# Mutating a minibinder against an Aha1-like domain

The target is an Activator of Hsp90 ATPase homologue 1/2-like C-terminal domain-containing protein from Bacteroidota.

Target sequence: MIHRIVEKSIMIHVKPEIVWQVFTNARLTRQMGGEYVTDWKTGSAFGWKGLDGRMYTNGKILDLVPGKMIRHDLLNDCNSKEQTAVITYHFHEKQGSTLLQAREEIMYAVTEKQYREVSQGWNAALEAVKQIAEANNIP

Starting minibinder, 81 residues: DDDDDDDERRNRRLVRKVSRFVDENLDNLDKISPDDLEDFVSAVYDRIDSILDPENRKHQAWFFFQLRRYILRKVAKLRKQ

Modelled complex:
Amino acid sequence: MIHRIVEKSIMIHVKPEIVWQVFTNARLTRQMGGEYVTDWKTGSAFGWKGLDGRMYTNGKILDLVPGKMIRHDLLNDCNSKEQTAVITYHFHEKQGSTLLQAREEIMYAVTEKQYREVSQGWNAALEAVKQIAEANNIP
Amino acid sequence: DDDDDDDERRNRRLVRKVSRFVDENLDNLDKISPDDLEDFVSAVYDRIDSILDPENRKHQAWFFFQLRRYILRKVAKLRKQ
Repeated sequence: MIHRIVEKSIMIHVKPEIVWQVFTNARLTRQMGGEYVTDWKTGSAFGWKGLDGRMYTNGKILDLVPGKMIRHDLLNDCNSKEQTAVITYHFHEKQGSTLLQAREEIMYAVTEKQYREVSQGWNAALEAVKQIAEANNIP
Repeated sequence: DDDDDDDERRNRRLVRKVSRFVDENLDNLDKISPDDLEDFVSAVYDRIDSILDPENRKHQAWFFFQLRRYILRKVAKLRKQ
């Protein structure tokens, strides 16, 4: 059951292929403090491992269109089947730039304060992707 | 470049400090009274924010965003019990 939805977007002044690499190229992803552990295939495990070696998220890729869209869930923990969120990223090309849209469907109860923190966290997270992508414009 | 290596090392130390903080506090969540849970979670979030330096660590926002989500999921699990 969806309790809350956060939907945020940011304009990134590089092509989608480069923004995509911030997620998929560990050299760039590690600038955000970790990397994804996945083979980038629909149905596969999808988790974010911090530089400390801890898996902070666990989930599965629900749908994937390379360079255009990632949809994955988050599970309560590595042994749980319970979805705590579904996250969708869209990488829309806009005349040589990218409109990166992120949507999180939160499946658990959160306080208004916690919801605001998640929403502000998305703003900061998208800004980090933008800065890395624009600083590392490598074809 | 040596600057990139220094940034990597600073990031690792900060991440490990936050990870220890999470371990020390999240391992004890099931021992917190339900009446005190919200105040405890708020204090954990405030301490994470005090460790972060957003002006020097804009690239770290993603890591700390994932950490906050991790905490929220742990809290949600406890509230279902």

The site centers on a hydrophobic pocket lined by target Phe23, Met32, Trp48, Tyr89, Trp122, Ala125 and Val129. The binder's third helix covers it, while the first runs past target Leu51, Asp52 and Arg54, and the second meets target Lys113 and Glu117.

All structures and binding outcomes here are computed, not measured. Mutations are always in the binder, and each design is compared with its parent, the best design so far.

## Design 1: Phe63 to Tyr, Phe65 to Met

Q: On helix 3, Phe63 touches target Trp48 and Tyr56 and shares a backbone hydrogen bond with Met32. Phe65 lies against target Gly121, Trp122 and Ala125. What do tyrosine and methionine change?

A: Predicted binding is much stronger, and this becomes the parent. Tyr63 keeps the backbone bond and adds a hydrogen bond to target Tyr56, while Met65 still meets target Trp122 and Ala125. The added hydroxyl, the more flexible side chain or both may be responsible.

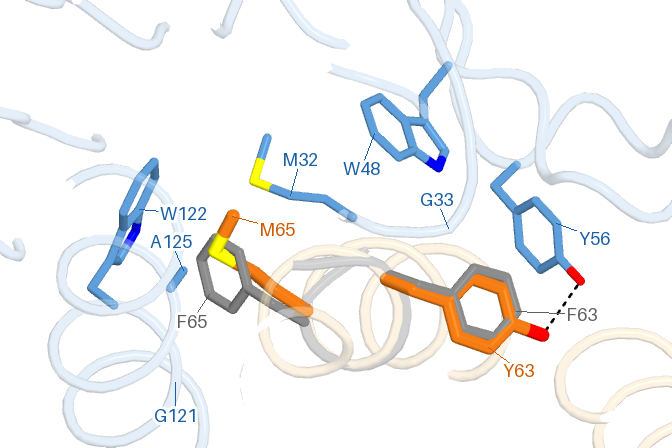
Phe63 to Tyr and Phe65 to Met, with old side chains gray, new ones orange, and target residues including Tyr56 and Trp122 blue. Each close-up shows one of several predicted models, with close polar atoms joined by dashes; the text follows the consensus of the predictions, so the two can differ.

## Design 2: Asn11 to Gln, His59 to Ala

Q: Asn11, on helix 1, grazes target Arg30, Gln31 and Leu51. His59, on helix 3, rests on target Ile132. What if one grows and the other shrinks?

A: The design scores below the parent. Gln11 remains peripheral, and Ala59 no longer reaches target Ile132, so lost packing may contribute.

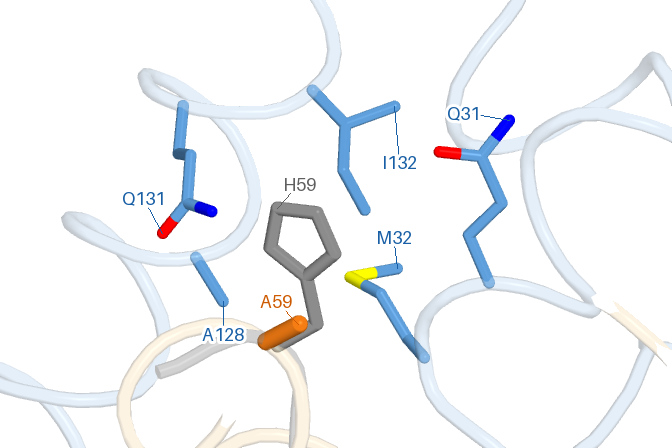
His59 to Ala, near target Gln131 and Ile132.

## Design 3: Ser19 to His, His59 to Ala

Q: Ser19, on helix 1, hydrogen-bonds to target Asp52 and Arg54. How does histidine fare there when His59, beside target Ile132, is also trimmed?

A: There is a large predicted loss. His19 touches target Asp52 without either hydrogen bond, Ala59 makes only glancing contacts, and helix 1 loses interactions with target Leu51. The ring may fit poorly where serine sat.

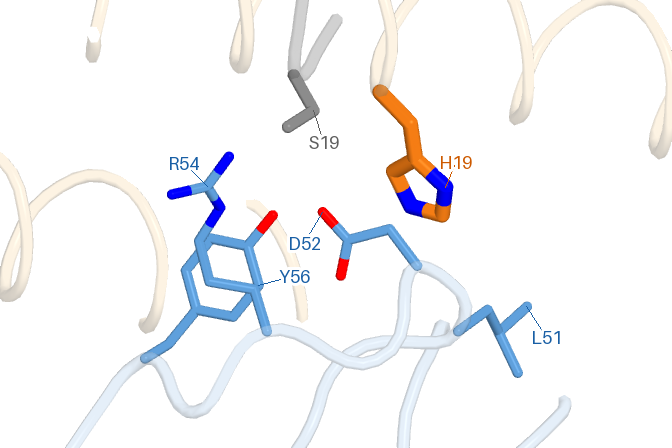
Ser19 to His, beside target Leu51, Asp52 and Arg54.

## Design 4: Asn11 to Gln, Ser19 to His

Q: What happens when Asn11, skimming target Gln31, changes together with Ser19, the partner of target Asp52 and Arg54?

A: Predicted binding is much weaker. Gln11 stays marginal, His19 bonds to target Arg54 and Tyr56, and binder Tyr70 loses its bond to that arginine. Both large losses share His19, suggesting that this loop prefers a small polar partner.

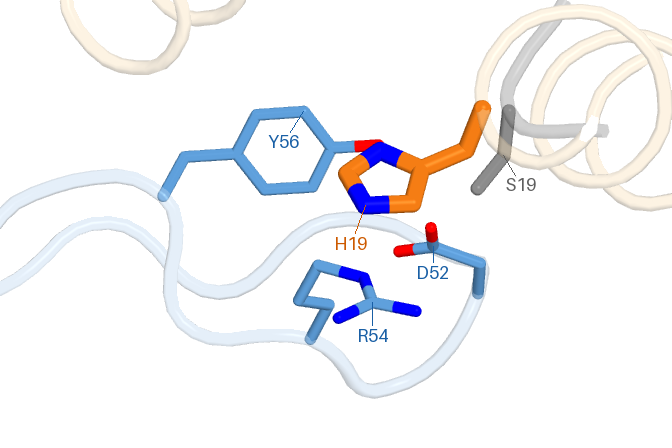
Ser19 to His, with target Asp52, Arg54 and Tyr56.

## Design 5: Arg16 to Met, Arg73 to Leu

Q: Arg16, on helix 1, leans on target Asp52. Arg73, on helix 3, hydrogen-bonds to the target backbone at Tyr56 and Asn76. How do hydrophobic replacements compare?

A: Predicted binding is essentially unchanged, and the parent stays. Met16 still touches target Asp52, while Leu73 sits against target Asn76 and Thr84. Packing may offset the lost hydrogen bonds.

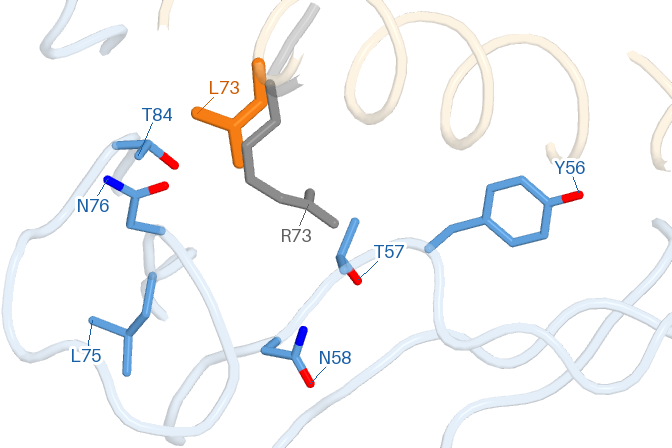
Arg73 to Leu, near target Tyr56, Asn76 and Thr84.

## Design 6: Ala61 to Gly, Leu67 to Tyr

Q: Along helix 3, Ala61 meets target Ala124 and Leu67 meets target Tyr56. What comes of removing a methyl group and adding a ring?

A: The pair is computed to be highly unfavorable. Tyr67 retains its neighbor, but Gly61 hardly reaches the target, and binder Tyr63 loses its backbone bond to target Met32. Glycine's flexibility may also loosen the helix.

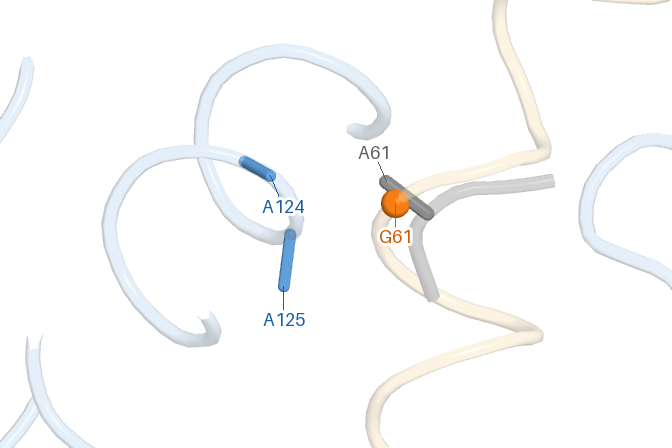
Ala61 to Gly, opposite target Ala124 and Ala125.

## Design 7: Met65 to Phe, Arg73 to Lys

Q: Met65 contacts target Trp122 and Ala125, and Arg73 bonds to the target backbone at Tyr56 and Asn76. What if phenylalanine returns alongside a lysine?

A: The predicted effect is negative. Phe65 adds contacts with target Val118 and Gly121, while Lys73 keeps only the bond to target Asn76. Since design 5 tolerates losing Arg73, a preference for Met65 is plausible, though not isolated.

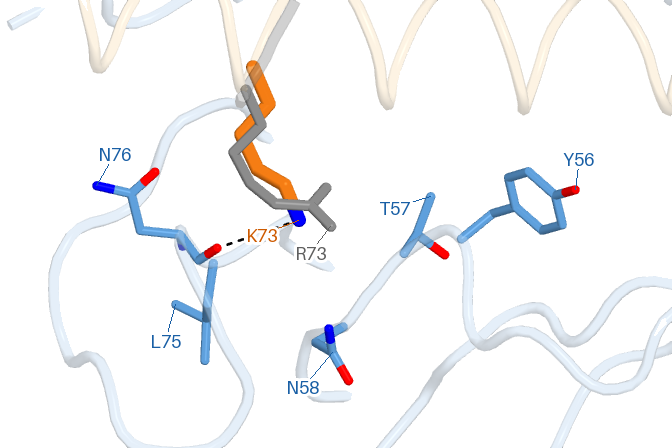
Arg73 to Lys, beside target Tyr56 and Asn76.

## Design 8: Ala61 to Thr, Gln66 to Leu

Q: Ala61 faces target Ala124, and Gln66, further along helix 3, lies against target Trp48. How do branched side chains fare?

A: This design scores far below the parent. Both contacts persist and Leu66 reaches target Thr57, but binder Tyr70 loses its bond to target Arg54. Threonine's low helix propensity or the loss of glutamine's polar tip could be the cost.

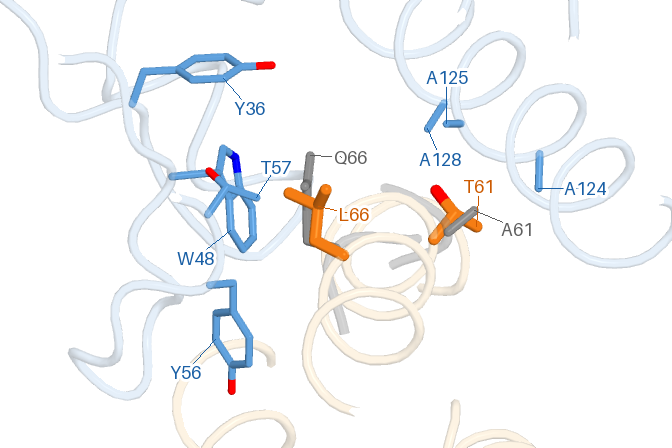
Ala61 to Thr and Gln66 to Leu, with target Trp48, Thr57 and Ala124.

## Design 9: Trp62 to Tyr, Arg68 to Tyr

Q: On helix 3, Trp62 fills the hydrophobic pocket and Arg68 bonds to the backbone of target Glu117. What does tyrosine do at each?

A: A large predicted loss follows. Tyr62 hydrogen-bonds to target Tyr36 and Tyr89 but gives up target Phe23 and Trp122. Tyr68 bonds to target Glu117. New polar contacts may not repay a less completely filled pocket.

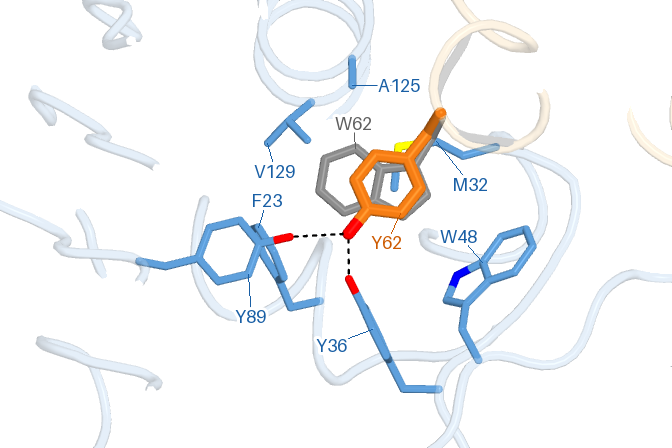
Trp62 to Tyr, among target Phe23, Tyr36, Trp48 and Tyr89.

## Design 10: Arg16 to Glu, Arg68 to Glu

Q: Arg16 touches target Asp52, and Arg68 bonds to the target backbone at Glu117. What does reversing both charges do?

A: Predicted binding is far weaker. Each glutamate sits by the same acidic neighbor, and the backbone bond disappears. Repulsion is a likely cause, most visibly between Glu68 and target Glu117.

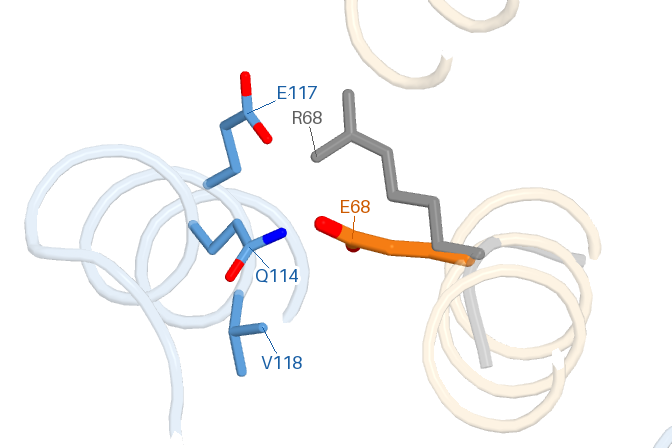
Arg68 to Glu, near target Glu117 and Val118.

## Design 11: Ala61 to Leu, Arg69 to Thr

Q: Ala61 adjoins target Ala124. Arg69, also on helix 3, lies along target Thr57 and Leu74 and forms a salt bridge with Glu104. How do leucine and threonine compare?

A: The predicted effect is strongly negative. Leu61 keeps its contact, but Thr69 only brushes target Leu74. The missing salt bridge probably matters, although extra bulk at position 61 may too.

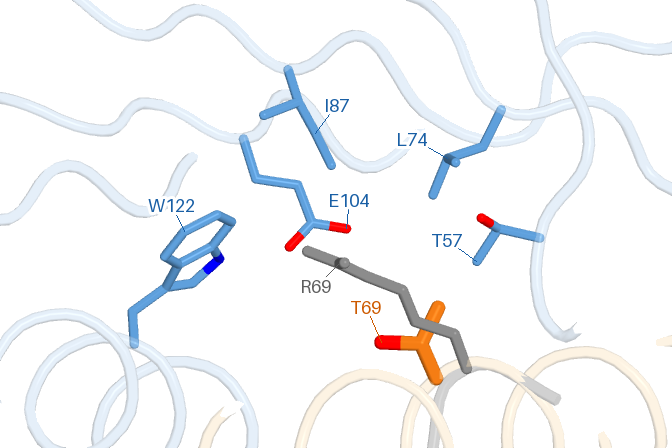
Arg69 to Thr, with target Thr57, Leu74 and Glu104.

## Design 12: Glu8 to Gln, Lys80 to Arg

Q: Near the binder's ends, Glu8 rests against target Arg30 and Lys80 grazes target Asn76 and Glu82. What do these similarly shaped replacements bring?

A: They bring a predicted loss. Gln8 has no lasting contact, and Arg80 remains marginal. Neutralizing Glu8 may remove an attraction to target Arg30.

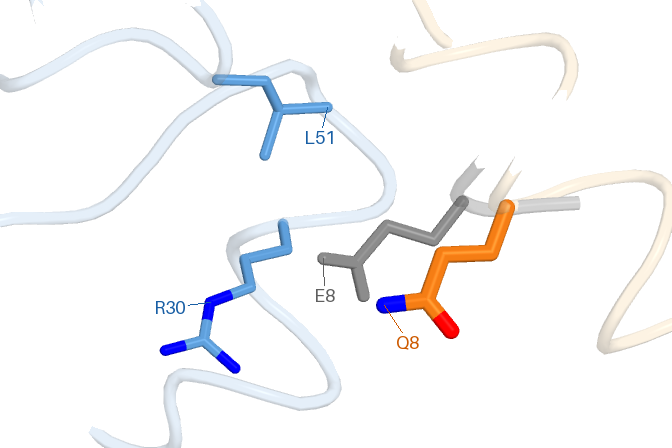
Glu8 to Gln, near target Arg30 and Leu51.

## Design 13: Asp3 to Thr, Gln66 to His

Q: Asp3, early in helix 1, has no steady target partner, while Gln66 touches target Trp48. What happens with threonine and histidine?

A: The combination is computed to be very unfavorable. Thr3 stays unengaged. His66 keeps target Trp48 and reaches Thr57, which binder Arg69 stops touching. Leu66 shows the same exchange, hinting at competition for space.

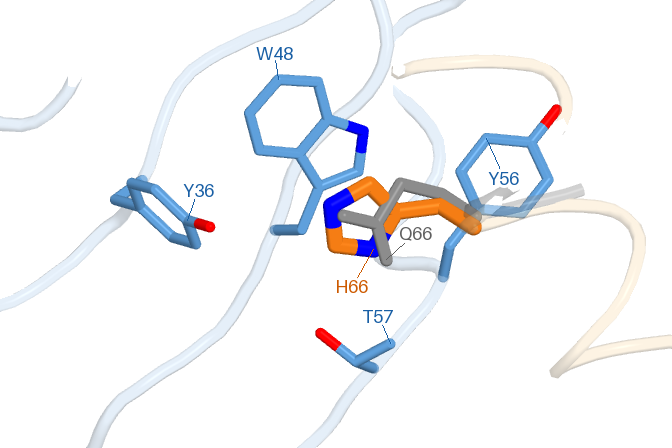
Gln66 to His, beside target Trp48 and Thr57.

## Design 14: Arg16 to Met, Arg68 to His

Q: These arginines meet target Asp52 and the backbone of target Glu117, respectively. How do largely neutral side chains fare?

A: Predicted binding is weaker. Met16 preserves its contact, but His68 scarcely reaches target Glu117. Because design 5 tolerates Met16, the lost bond at position 68 is the likelier cause.

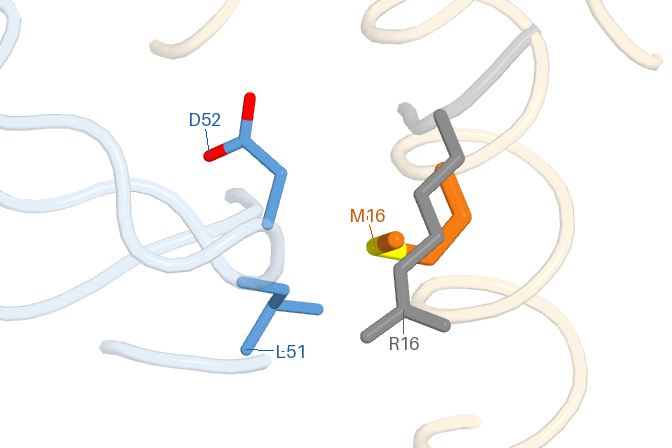
Arg16 to Met, beside target Leu51 and Asp52.

## Design 15: His59 to Ala, Gln66 to His

Q: His59 sits on target Ile132 and Gln66 on target Trp48. What if these two mutations are combined?

A: The result scores below the parent. Ala59 loses its packing, and His66 again takes over target Thr57. The contacts do not explain why the loss is smaller than in design 13.

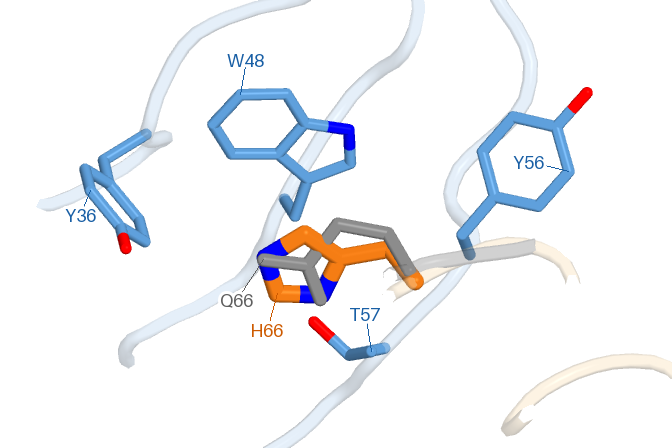
Gln66 to His, with target Tyr36, Trp48 and Thr57.

## Design 16: Glu8 to Ser, Asp23 to Trp

Q: On helix 1, Glu8 touches target Arg30 and Asp23 forms a salt bridge with target Arg54. What follows when both acids go?

A: The predicted effect is negative. Neither replacement holds a target contact, and the binder shifts, losing contacts with target Leu51 while its Asp46 pairs with target Arg54. The original acids may help position helix 1.

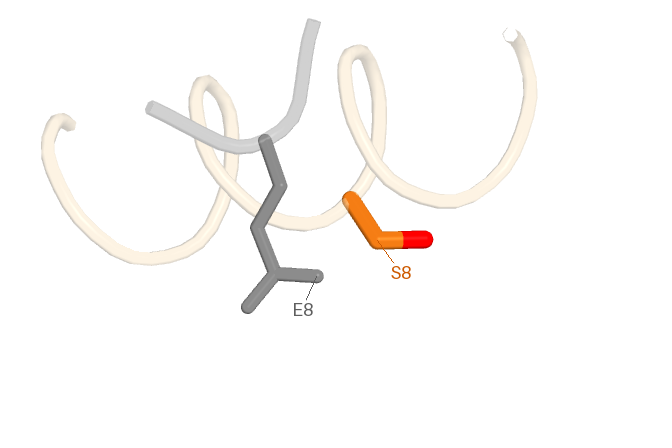
Glu8 to Ser, with the old binder overlaid on the new pose and no target residue close enough to draw.

## Design 17: Arg68 to Ile, Tyr70 to Phe

Q: Arg68 bonds to the target backbone at Glu117. Nearby Tyr70 bonds to target Arg54 and rests on Tyr56. What if both lose their polar groups?

A: The predicted loss is large. Ile68 has no stable contact, and Phe70 retains only target Tyr56. Either missing hydrogen bond could contribute.

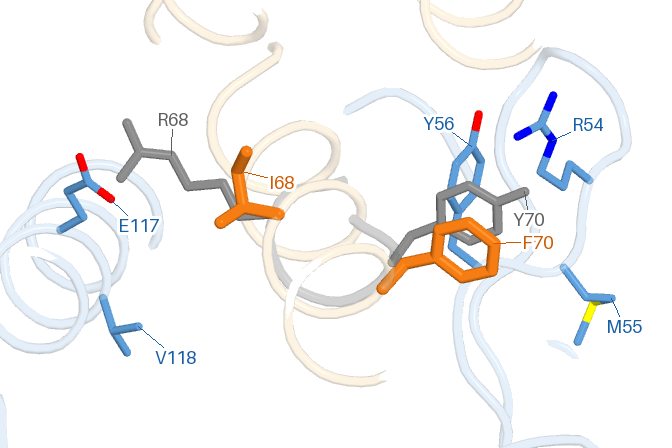
Arg68 to Ile and Tyr70 to Phe, with target Arg54, Tyr56 and Glu117.

## Design 18: Glu55 to Lys, Leu72 to Arg

Q: Glu55 sits in a loop without steady target contact, and Leu72, on helix 3, touches target Tyr108. What does positive charge do here?

A: Predicted binding is stronger, making this the new parent. Arg72 lies against target Gln114 and forms a salt bridge with target Glu117, which also gains a hydrogen bond from binder Tyr45. Lys55 stays unengaged, so the bridge is the likelier explanation, though overall charge could contribute.

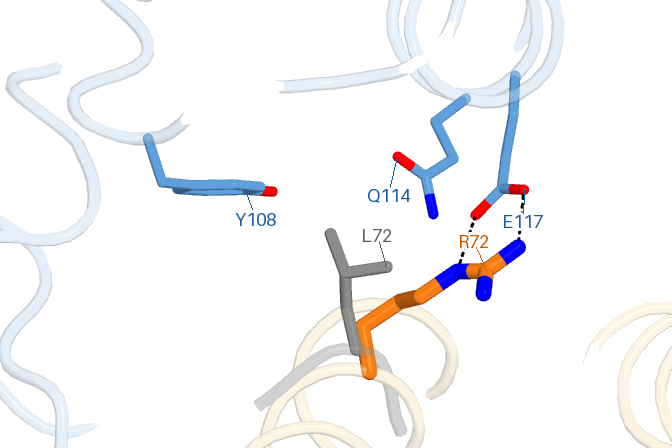
Leu72 to Arg, with target Tyr108, Gln114 and Glu117.

## Design 19: Asn11 to Met, Val15 to Ala

Q: On this parent's first helix, Asn11 bonds to the backbone of target Gln31, and Val15 contacts target Leu51 and Asp52. How do methionine and alanine compare?

A: They are computed to be unfavorable. Met11 trades the bond for packing against target Gly33 and Leu51, and Ala15 keeps its neighbors. Binder Ser19 and Tyr45 lose bonds to target Asp52 and Glu117, which may outweigh the new packing.

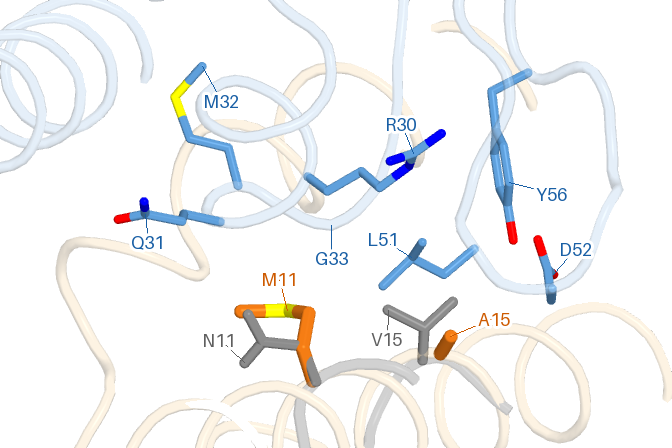
Asn11 to Met and Val15 to Ala, near target Gln31, Gly33 and Leu51.

## The final design

Design 18 is the overall best, with a confidently modelled interface and a large predicted gain over the start. It carries Glu55 to Lys, Phe63 to Tyr, Phe65 to Met and Leu72 to Arg.

Final sequence: DDDDDDDERRNRRLVRKVSRFVDENLDNLDKISPDDLEDFVSAVYDRIDSILDPKNRKHQAWYFMQLRRYIRRKVAKLRKQ

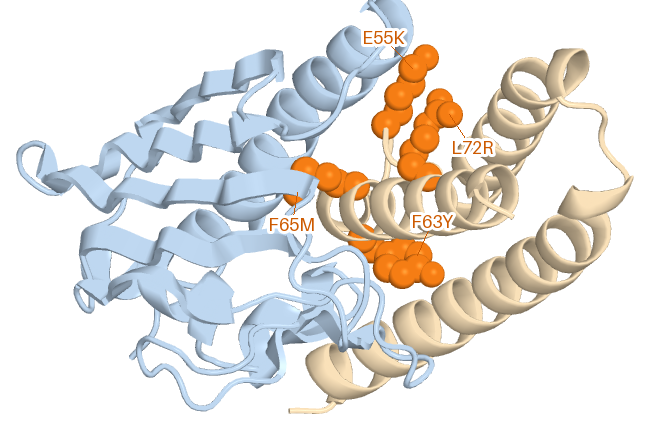
The final complex, with the target pale blue, the binder pale orange and side chains changed from the start as orange spheres.

## What this target wants

Mutations come in pairs here, so single-position preferences are inferences. The predictions favor a helix that fills the hydrophobic pocket with a large aromatic, Trp62, flanked by small Ala61, hydrogen-bonding Tyr63, flexible Met65 and polar Gln66.

Around that core, they favor long, positive side chains facing acids: Arg69 at target Glu104, and Arg68 and Arg72 at target Glu117. The target's Asp52 and Arg54 suit polar partners, supplied by binder Ser19, Asp23 and Tyr70. Binder positions 16 and 73 appear to accept hydrophobic replacements.

The predictions argue against shrinking the pocket residue, placing acids beside target acids, enlarging Ser19, or trading the hydrogen bonds around target Arg54 and Glu117 for hydrophobic contact.